# Reviewing a minibinder interface on KhtT

An aspartate sits on a helix of the target, the K(+)/H(+) antiporter subunit KhtT from Actinomycetes, where it met the exposed backbone at the start of a helix in a 77-residue minibinder. The structures and outcomes described here are model predictions, and none was tested experimentally.

Target sequence, possibly a single domain: MSDVGIRIEKVDLPGIGFRHDLVTEGGRRISVVSHRDGERDLGVFDEDDPDACRDTIPLNDDEAAALADVLGTSVMMSRLTSLSDETAGLFTEQIALPTDSPFLNHPLGDTKARTRTHSSIVAIVRDGQLIPSPTPAEVLRAGDVIVAVGTRRGLDGVARLLAHGPD

Starting binder: SALEILKKYLSDETYREVVRKYREAKRLLEERGFKTSLKFAEFILEEMAKLLEDGEDPKSVANFLIKFFESVIKMLQ

This is the structural model for those sequences.
């Protein structure tokens, strides 16, 4: 599906710095005012009044970096799961942990997914939150969505493994 | 290490391309202080190296890594 294209408009603010405006596909305006002193303000605009800034939040360098990192990790995961690599033969797939999985409430390492299926579990989505780079000690819970990388056959193996356990 | 495994199983040309993309992505993530994103990118590199060591097709692994790191670079430009 073709992306509409996100536009960021830049407006000079004489004596202050710059403002960058983003309009989301949902029609909401977000602004960032970057001050000459290096500080910035994040603004969110009213859905019903595009000229009414609902709130502004000052962010220092560390806060801005942390927010950008969180957004960036989420984008990296989204791009990882959307990679279509027919020439490479590896896919990323989200696999819901079955409610009757033999691995429920057990460490991720108990699956031995890589050796059993030749696929790698790279993240867990839990309660809408991303857990990237899970360790083998990470306990699998009800409602988890497992993010795995492998061939079509390998990923089918992960789904079967999570549903029925090892053969 | 992940890079040693890649060097062992990939052709010289393919290895250099993967490493070039990885290093560019890493540099951009470090410059921006994206500690969690960097950790995740390196985890992907390590996991794909393990698949390669376990017998996964070298071309498939290399192409996956190149595309992944290219998407990271694009995100940061």
């Amino acid at each position: 599906m073709s992306d509409v294209g996100i536009r960021i408009e830049k407006v000079d603010l004489p004596g202050i710095g710059f403002r960058h405006d983003l309009v989301t596909e949902g029609g909401r305006r977000i602004s960032v005012v970057s001050h000459r002193d290096g500080e910035r303000d994040l603004g969110v605009f009213d859905e019903d009044d595009p000229d009414a800034c609902r709130d502004t939040i000052p962010l220092n360098d560390d806060e801005a970096a942390a927010l950008a990192d969180v957004l960036g990790t989420s984008v990296m995961m989204s791009r990882l799961t959307s990679l279509s690599d027919e020439t490479a033969g590896l896919f990323t797939e989200q696999i819901a942990l079955p409610t009757d999985s033999p691995f429920l409430n057990h460490p991720l390492g108990d699956t031995k997914a890589r050796t059993r299926t030749h696929s790698s579990i790279v993240a867990i989505v839990r309660d809408g939150q991303l857990i990237p780079s899970p360790t083998p000690a990470e306990v699998l819970r009800a409602g988890d969505v497992i993010v795995a990388v492998g061939t079509r056959r390998g990923l089918d193996g992960v789904a079967r493994l999570l549903a029925h356990g090892p053969d | 290490s992940a890079l040693e495994i890649l060097k062992k199983y990939l052709s010289d040309e393919t290895y250099r391309e993967v490493v070039r993309k990885y290093r560019e992505a890493k540099r951009l993530l470090e410059e921006r202080g994206f500690k969690t994103s960097l950790k995740f990118a390196e985890f992907i590199l390590e996991e794909m190296a393990k698949l390669l060591e376990d017998g996964e097709d070298p071309k498939s692994v290399a192409n996956f890594l190149i595309k992944f790191f290219e998407s990271v670079i694009k995100m940061l430009q």

Binder K35, T36 and S37, at the start of helix 3, hydrogen-bonded to that aspartate, D69, and S37 also bonded to target T73. Binder F40, I44, F64 and F68, on helices 3 and 4, covered a hydrophobic face that included target M76, L80, V122 and V149. The far end of helix 3 lay against target R114. Each mutant was made from the best design so far and compared with it.

## Helix 3, target R114 and the target's strands

Incorporating K50L/V72T boosted predicted affinity. Binder L50 rested against target R114 as the lysine had, T72 kept the valine's contact with target M76, and binder F64 gained a contact with target T87. Removing a positive charge beside an arginine may have helped, although the two changes were not separated. Both were carried forward.

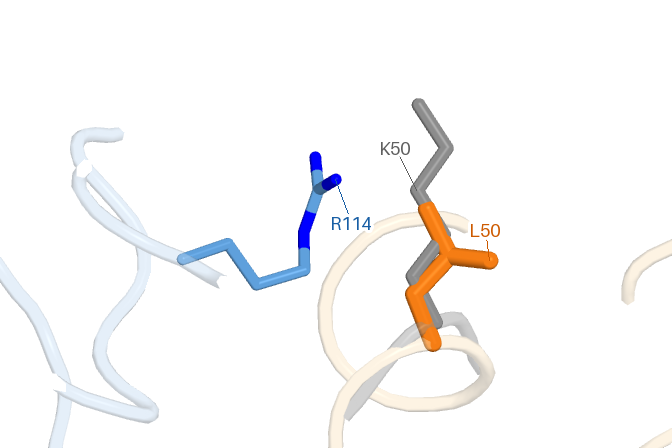
K50L beside target R114, with the old side chain in gray, the new one in orange and the target in blue. Dashes in these pictures mark polar contacts in a single prediction; the text counts only contacts that most of the models share.

According to the model, F43Y/E47K likely had little effect on binding. Binder Y43 kept the ring's contacts with target V122 and S133 and added hydrogen bonds to the backbone of target I121 and P134. Binder K47 stayed against target S120 but lacked the salt bridge that E47 had by then formed with target R114. Gain and loss may have cancelled, and neither change was kept.

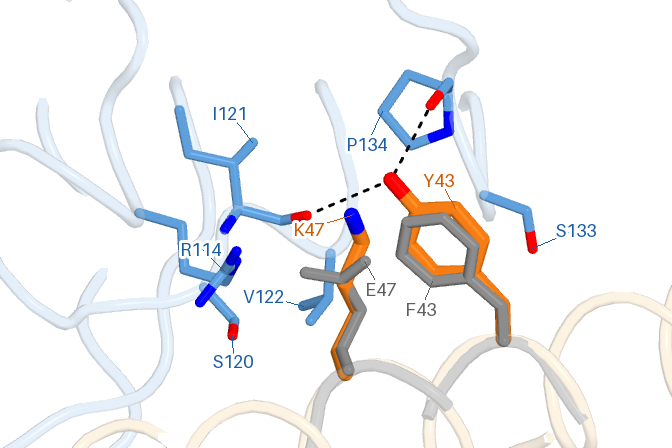
F43Y/E47K with target R114, S120, I121, V122, S133 and P134.

Introducing F40L/M48V decreased the binder's predicted affinity. Binder L40 still met target M76, M77 and P132 but no longer reached V122, while V48 only grazed target V149, against which the methionine had rested. Two smaller side chains probably left the hydrophobic face less well filled. The mutant was dropped.

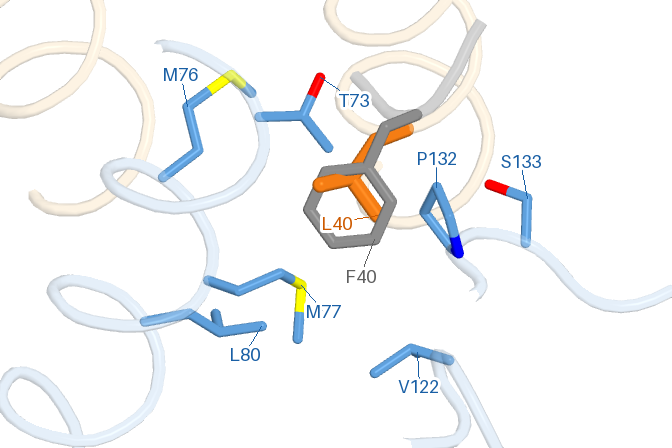
F40L among target M76, M77, V122 and P132.

## The ends of helix 3 and nearby positions

The modelled grip of the K35N/K39T/S71D mutant neither tightened nor loosened appreciably. Binder N35 kept the bond to target D69, which came from the backbone, and position 39 only skimmed target S133 before and after. Binder D71 stayed against target R79 but lost its backbone hydrogen bond, and the opposite charges formed no salt bridge. The best design so far stood.

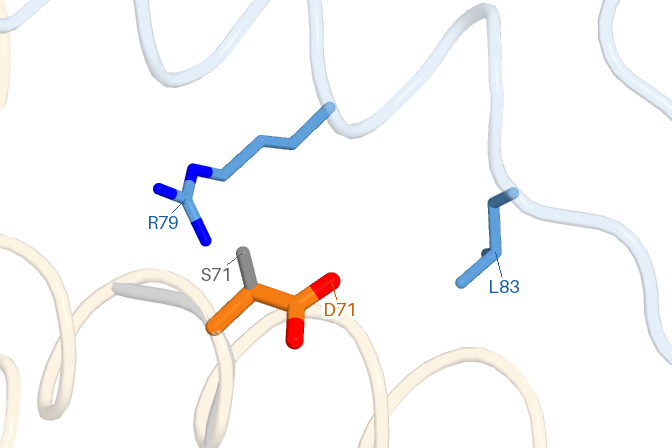
S71D beside target R79 and L83.

Incorporating K35Y/E47Y/L51Q/T72V sharply reduced predicted affinity. The pose shifted: binder Y47 lay on target L90, giving up the glutamate's bonds to target R114 and S120, and Q51 lost the leucine's contacts with target R114, H118 and S119. Binder Y35 and V72 kept the partners those positions had before. This suggested that the damage lay toward the far end of helix 3, and the mutant was discarded.

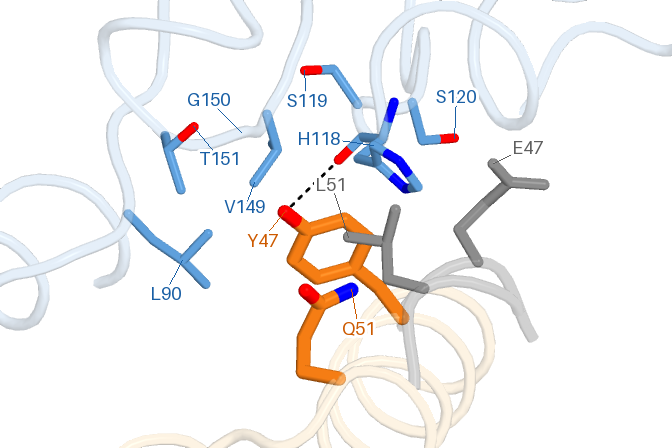
E47Y/L51Q near target L90, H118, S119 and S120.

From what the model said, V19A/T36I/F43H/N63D likely enhanced binding. Binder I36 gave up the threonine's side-chain bond to target D69, kept the backbone bond, and settled against target D69 and T73. Binder H43 retained target V122 and S133, D63 only brushed target E86 to A88, and position 19 remained off the interface. Elsewhere, binder I44 reached target L80 and binder K67 bonded to the backbone of target E86. The isoleucine's added packing was a plausible contributor, but no change was isolated. All four were carried forward.

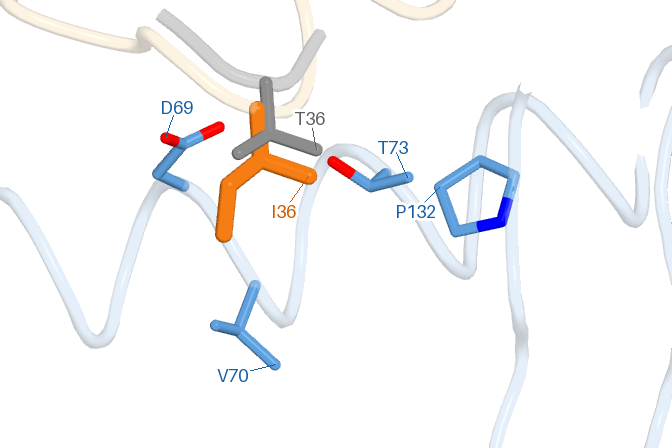
T36I with target D69, V70, T73 and P132.

Introducing F34R/E56V/K59E increased computed affinity. Binder R34 lay against target A68 and D69, as the phenylalanine had. Binder V56 touched target L90 more lightly than the glutamate, position 59 had no steady partner either way, and binder D54 gained a contact with target H118. A positive charge near target D69 may have been favorable, but no salt bridge appeared, and the contacts did not clearly explain the gain. This mutant became the best design so far.

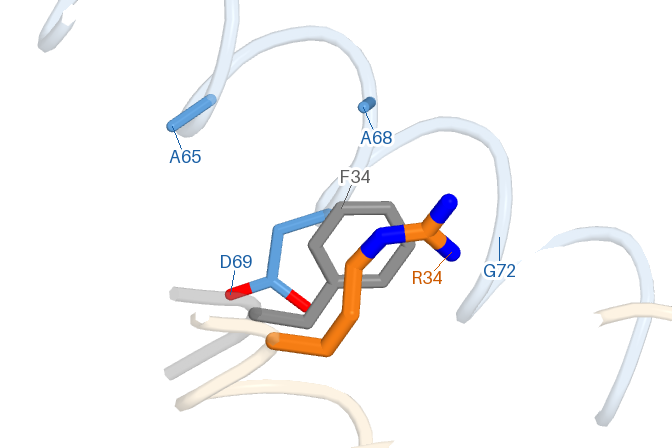
F34R beside target A65, A68, D69 and G72.

## Around target D69 and T73

The predicted grip of the S37T/L50E/T72D mutant loosened greatly. Binder T37 still bonded to target D69 but lost the serine's bonds to target T73, and binder I36 and F40 also came away from that residue. Binder E50 stayed on target R114, while D72 exchanged contact with target M76 for a salt bridge to R79. Neither that bridge nor a new one from binder R34 to target D69 appeared to repay the losses. Nothing was kept.

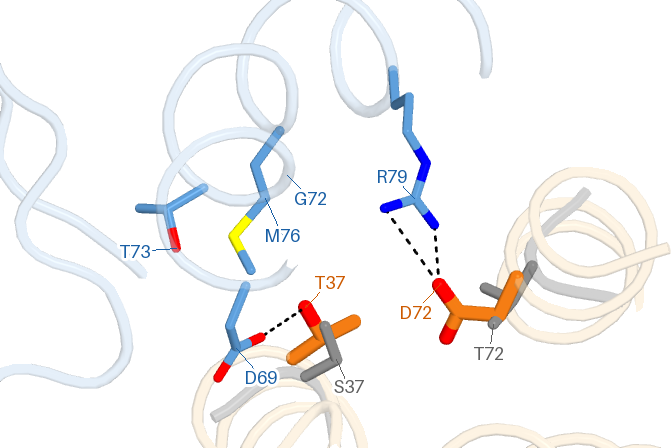
S37T/T72D with target D69, T73, M76 and R79.

Incorporating I36K/K39H/A41K/M75Y reduced expected affinity. Binder K36 lost contact with target T73, and both it and S37 lost backbone bonds to target D69. Binder Y75 lay on target R79, away from the methionine's patch of target G72, V75 and M76. Binder H39 remained marginal, and K41 lacked even the alanine's light touch on target M76. Disturbance at either the helix start or that patch could have been responsible. The mutant was set aside.

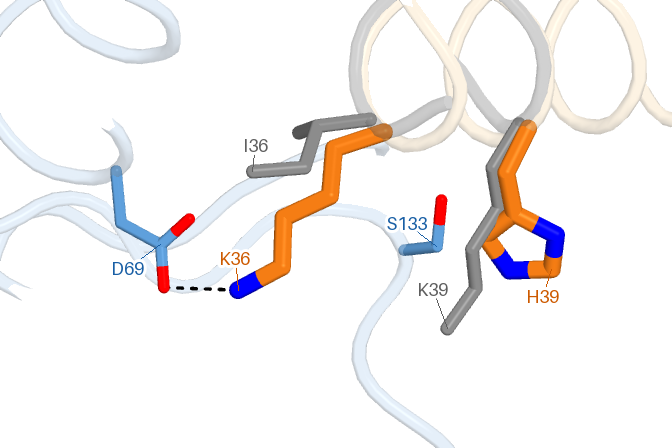
I36K/K39H near target D69 and S133, with the old binder laid onto the new pose.

The model indicated that R34D/D63V/S71A likely diminished binding by a wide margin. Binder D34 lost target A68 and D69, and neighboring K35 and I36 lost their backbone bonds to that aspartate. Binder V63 had no steady partner, and A71 let go of target R79. Repulsion between binder D34 and target D69 was a reasonable explanation, though not an isolated one. These changes were dropped.

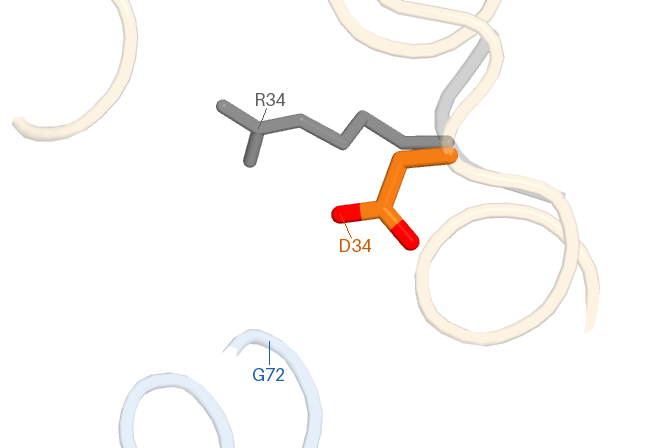
R34D near target G72, with the old binder overlaid on the new pose.

Introducing S37R/L51Y/S60T greatly decreased predicted affinity. The model could not place this binder reliably, so its new contacts could not be read. Previously, binder S37 had bonded to target D69 and T73, L51 had rested on target H118 and S119, and S60 had bonded to the backbone of target A88. Arginine may have been too large for the serine's place, but the other changes could also have contributed. None was retained.

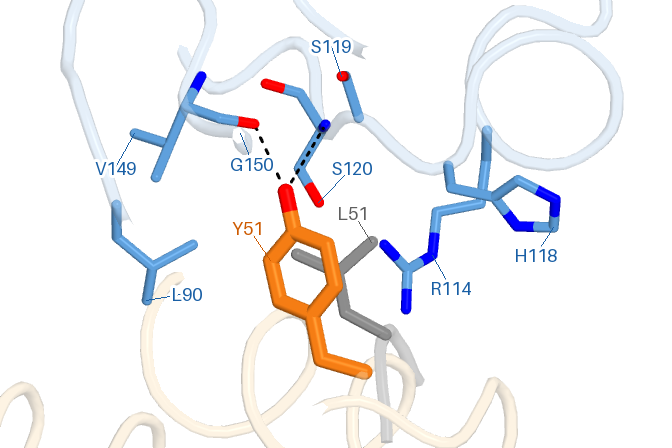
L51Y with target L90, R114, H118, S119 and S120.

The computed grip of the K35R/S37D/I44M/L50I mutant loosened severely. Binder D37 bonded to target S74 and the backbone of V75 and M76 instead of D69 and T73, and binder positions 35 and 36 lost their backbone bonds to target D69. Binder M44 and I50 kept the earlier partners. An acid at position 37 may have pushed the helix start away from the target's aspartate. The mutant was discarded.

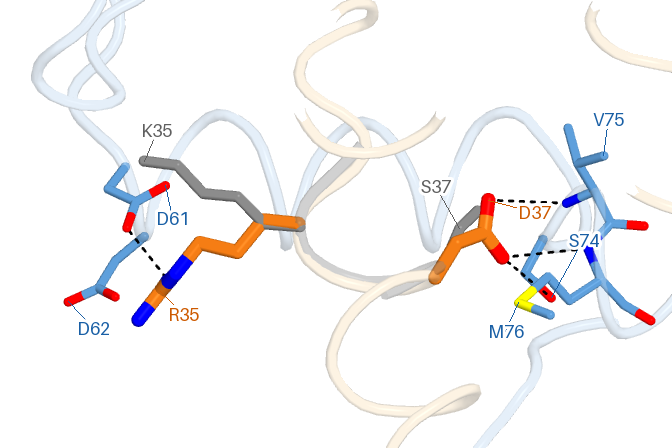
K35R/S37D with target D61, D62, S74, V75 and M76, the old binder laid onto the new pose.

## The hydrophobic face and its rim

Incorporating M48Y/V61W left predicted affinity about the same. Binder Y48 lost the methionine's contact with target V149, while W61 kept target L90 and extended to V149 and G150. The larger side chain on helix 4 may have covered what helix 3 gave up. The best design so far was unchanged.

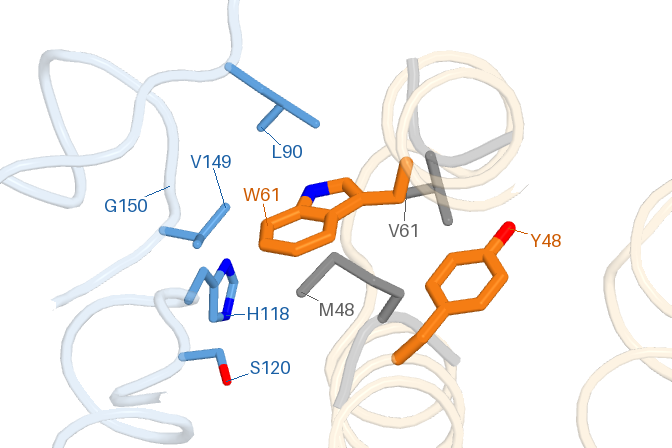
M48Y/V61W around target L90, V149 and G150.

By the model's account, R34Y/S37T/V56A likely diminished binding. Here binder T37 preserved the serine's bonds to target D69 and T73, and Y34 kept target A68 and D69 while adding G72. Binder A56 lost the valine's faint contacts. Binder F40 came off target T73 and binder I44 off target L80, though other contacts formed. No clear cause emerged, but both mutants carrying S37T fared worse, hinting that the extra methyl group fitted poorly. This one was also dropped.

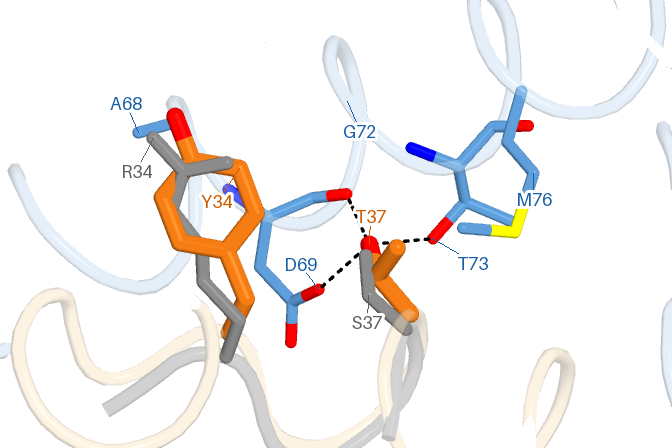
R34Y/S37T with target A68, D69, G72, T73 and M76.

Introducing R34H/K67W/F68Y steeply decreased modelled affinity. Binder W67 spread over target R79, L80, L83 and T87 but lost the lysine's bond to the backbone of target E86. Binder Y68 lost target L83, while H34 kept the arginine's partners. Some of the bonds from binder S37 to target D69 and T73 also disappeared, so added bulk on helix 4 may have altered how the binder sat. The changes were not kept.

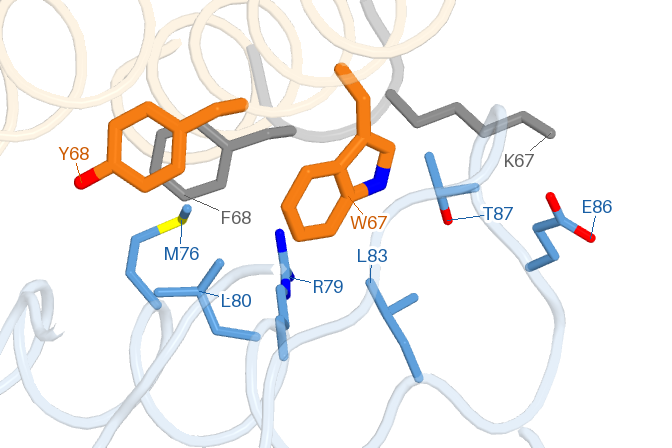
K67W/F68Y among target M76, R79, L80, L83, E86 and T87.

The predicted grip of the F40I/H43L/I44Y/S71W mutant stayed much as it was. Binder I40 lost target T73 and L80, whereas Y44 kept target L80 and V122, reached V149 and hydrogen-bonded to T92. Binder L43 retained the histidine's partners, and W71 added target V75 and M76 to R79. Larger side chains may have offset the smaller one at position 40. The mutant was not carried forward.

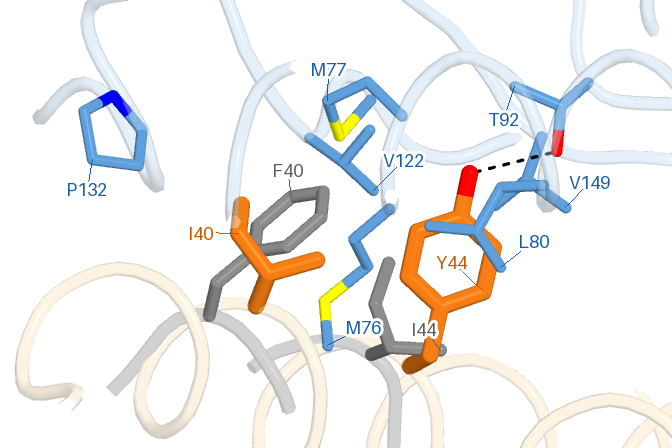
F40I/I44Y with target M76, L80, T92, V122, P132 and V149.

Incorporating R34L/K35D reduced computed affinity. Binder L34 still lay against target A68 and D69, D35 kept its backbone bond to target D69, and binder S37 lost contact with target M76. Such small differences explained little. Replacing two positive side chains with a neutral and a negative one probably suited the target's aspartate less well. Both changes were dropped.

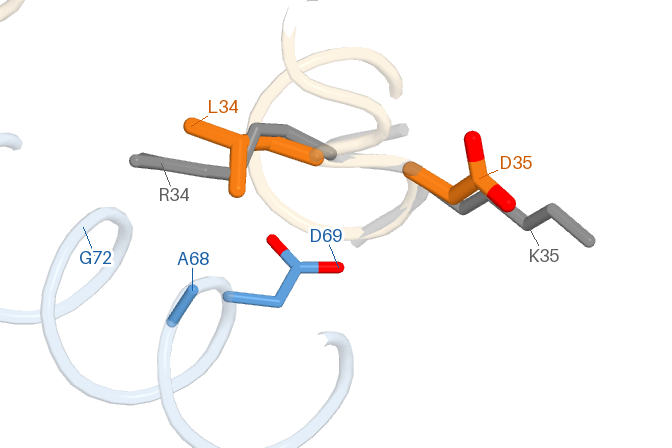
R34L/K35D beside target A68, D69 and G72.

From the model's estimate, F40W/M48Y/K67F likely diminished binding greatly. Binder W40 kept the phenylalanine's partners and added a bond to the backbone of target V122, and Y48 met target L90 and V149. Binder F67 lay on target L83 but lost the bond to target E86, as W67 had. That loss or crowding by the larger rings may have mattered, but the contacts did not account for so large a fall. The mutant was set aside.

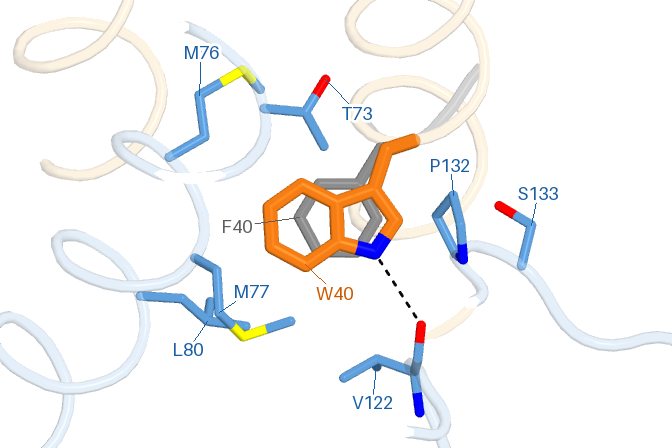
F40W among target T73, M76, M77, L80, V122 and P132.

## The whole interface

The best design overall combined K50L/V72T, V19A/T36I/F43H/N63D and F34R/E56V/K59E, and was predicted to bind far better than the starting binder.

Final binder: SALEILKKYLSDETYREVARKYREAKRLLEERGRKISLKFAEHILEEMALLLEDGVDPESVADFLIKFFESTIKMLQ

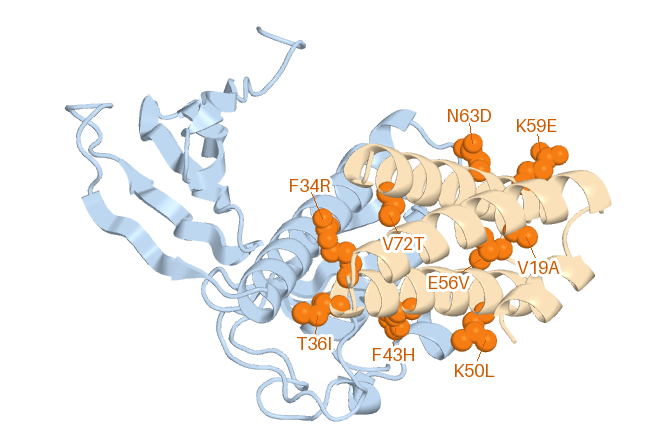
The final complex, with the target in pale blue, the binder in pale orange and side chains that differ from the start as orange spheres.

## What the target wants from a binder

The predictions favored a helix start seated on target D69 and T73, with backbone bonds from binder positions 35 to 37, isoleucine at 36 and a small hydrogen-bonding serine at 37. Every mutant that replaced binder S37 or R34 fared worse, though always alongside other changes. Positive charge appeared welcome at binder position 34, whereas aspartate at 34, 35 or 37 accompanied weaker predicted binding.

Across the hydrophobic face, the favored binder had phenylalanines at 40, 64 and 68, supported by I44, M48, V61 and M75. Binder position 43 tolerated several side chains. Redistributing bulk over this face at best broke even, and extra contacts did not guarantee a better prediction.

Around the rim, the favored binder placed E47 by target R114 and S120, an uncharged L50 against target R114, a nonpolar L51 by target H118 and S119, and K67 at the backbone of target E86. The predictions argued against acids near target D69, anything larger than serine at binder position 37, aromatic rings at binder position 67, and shrinking binder positions 40 and 48 together.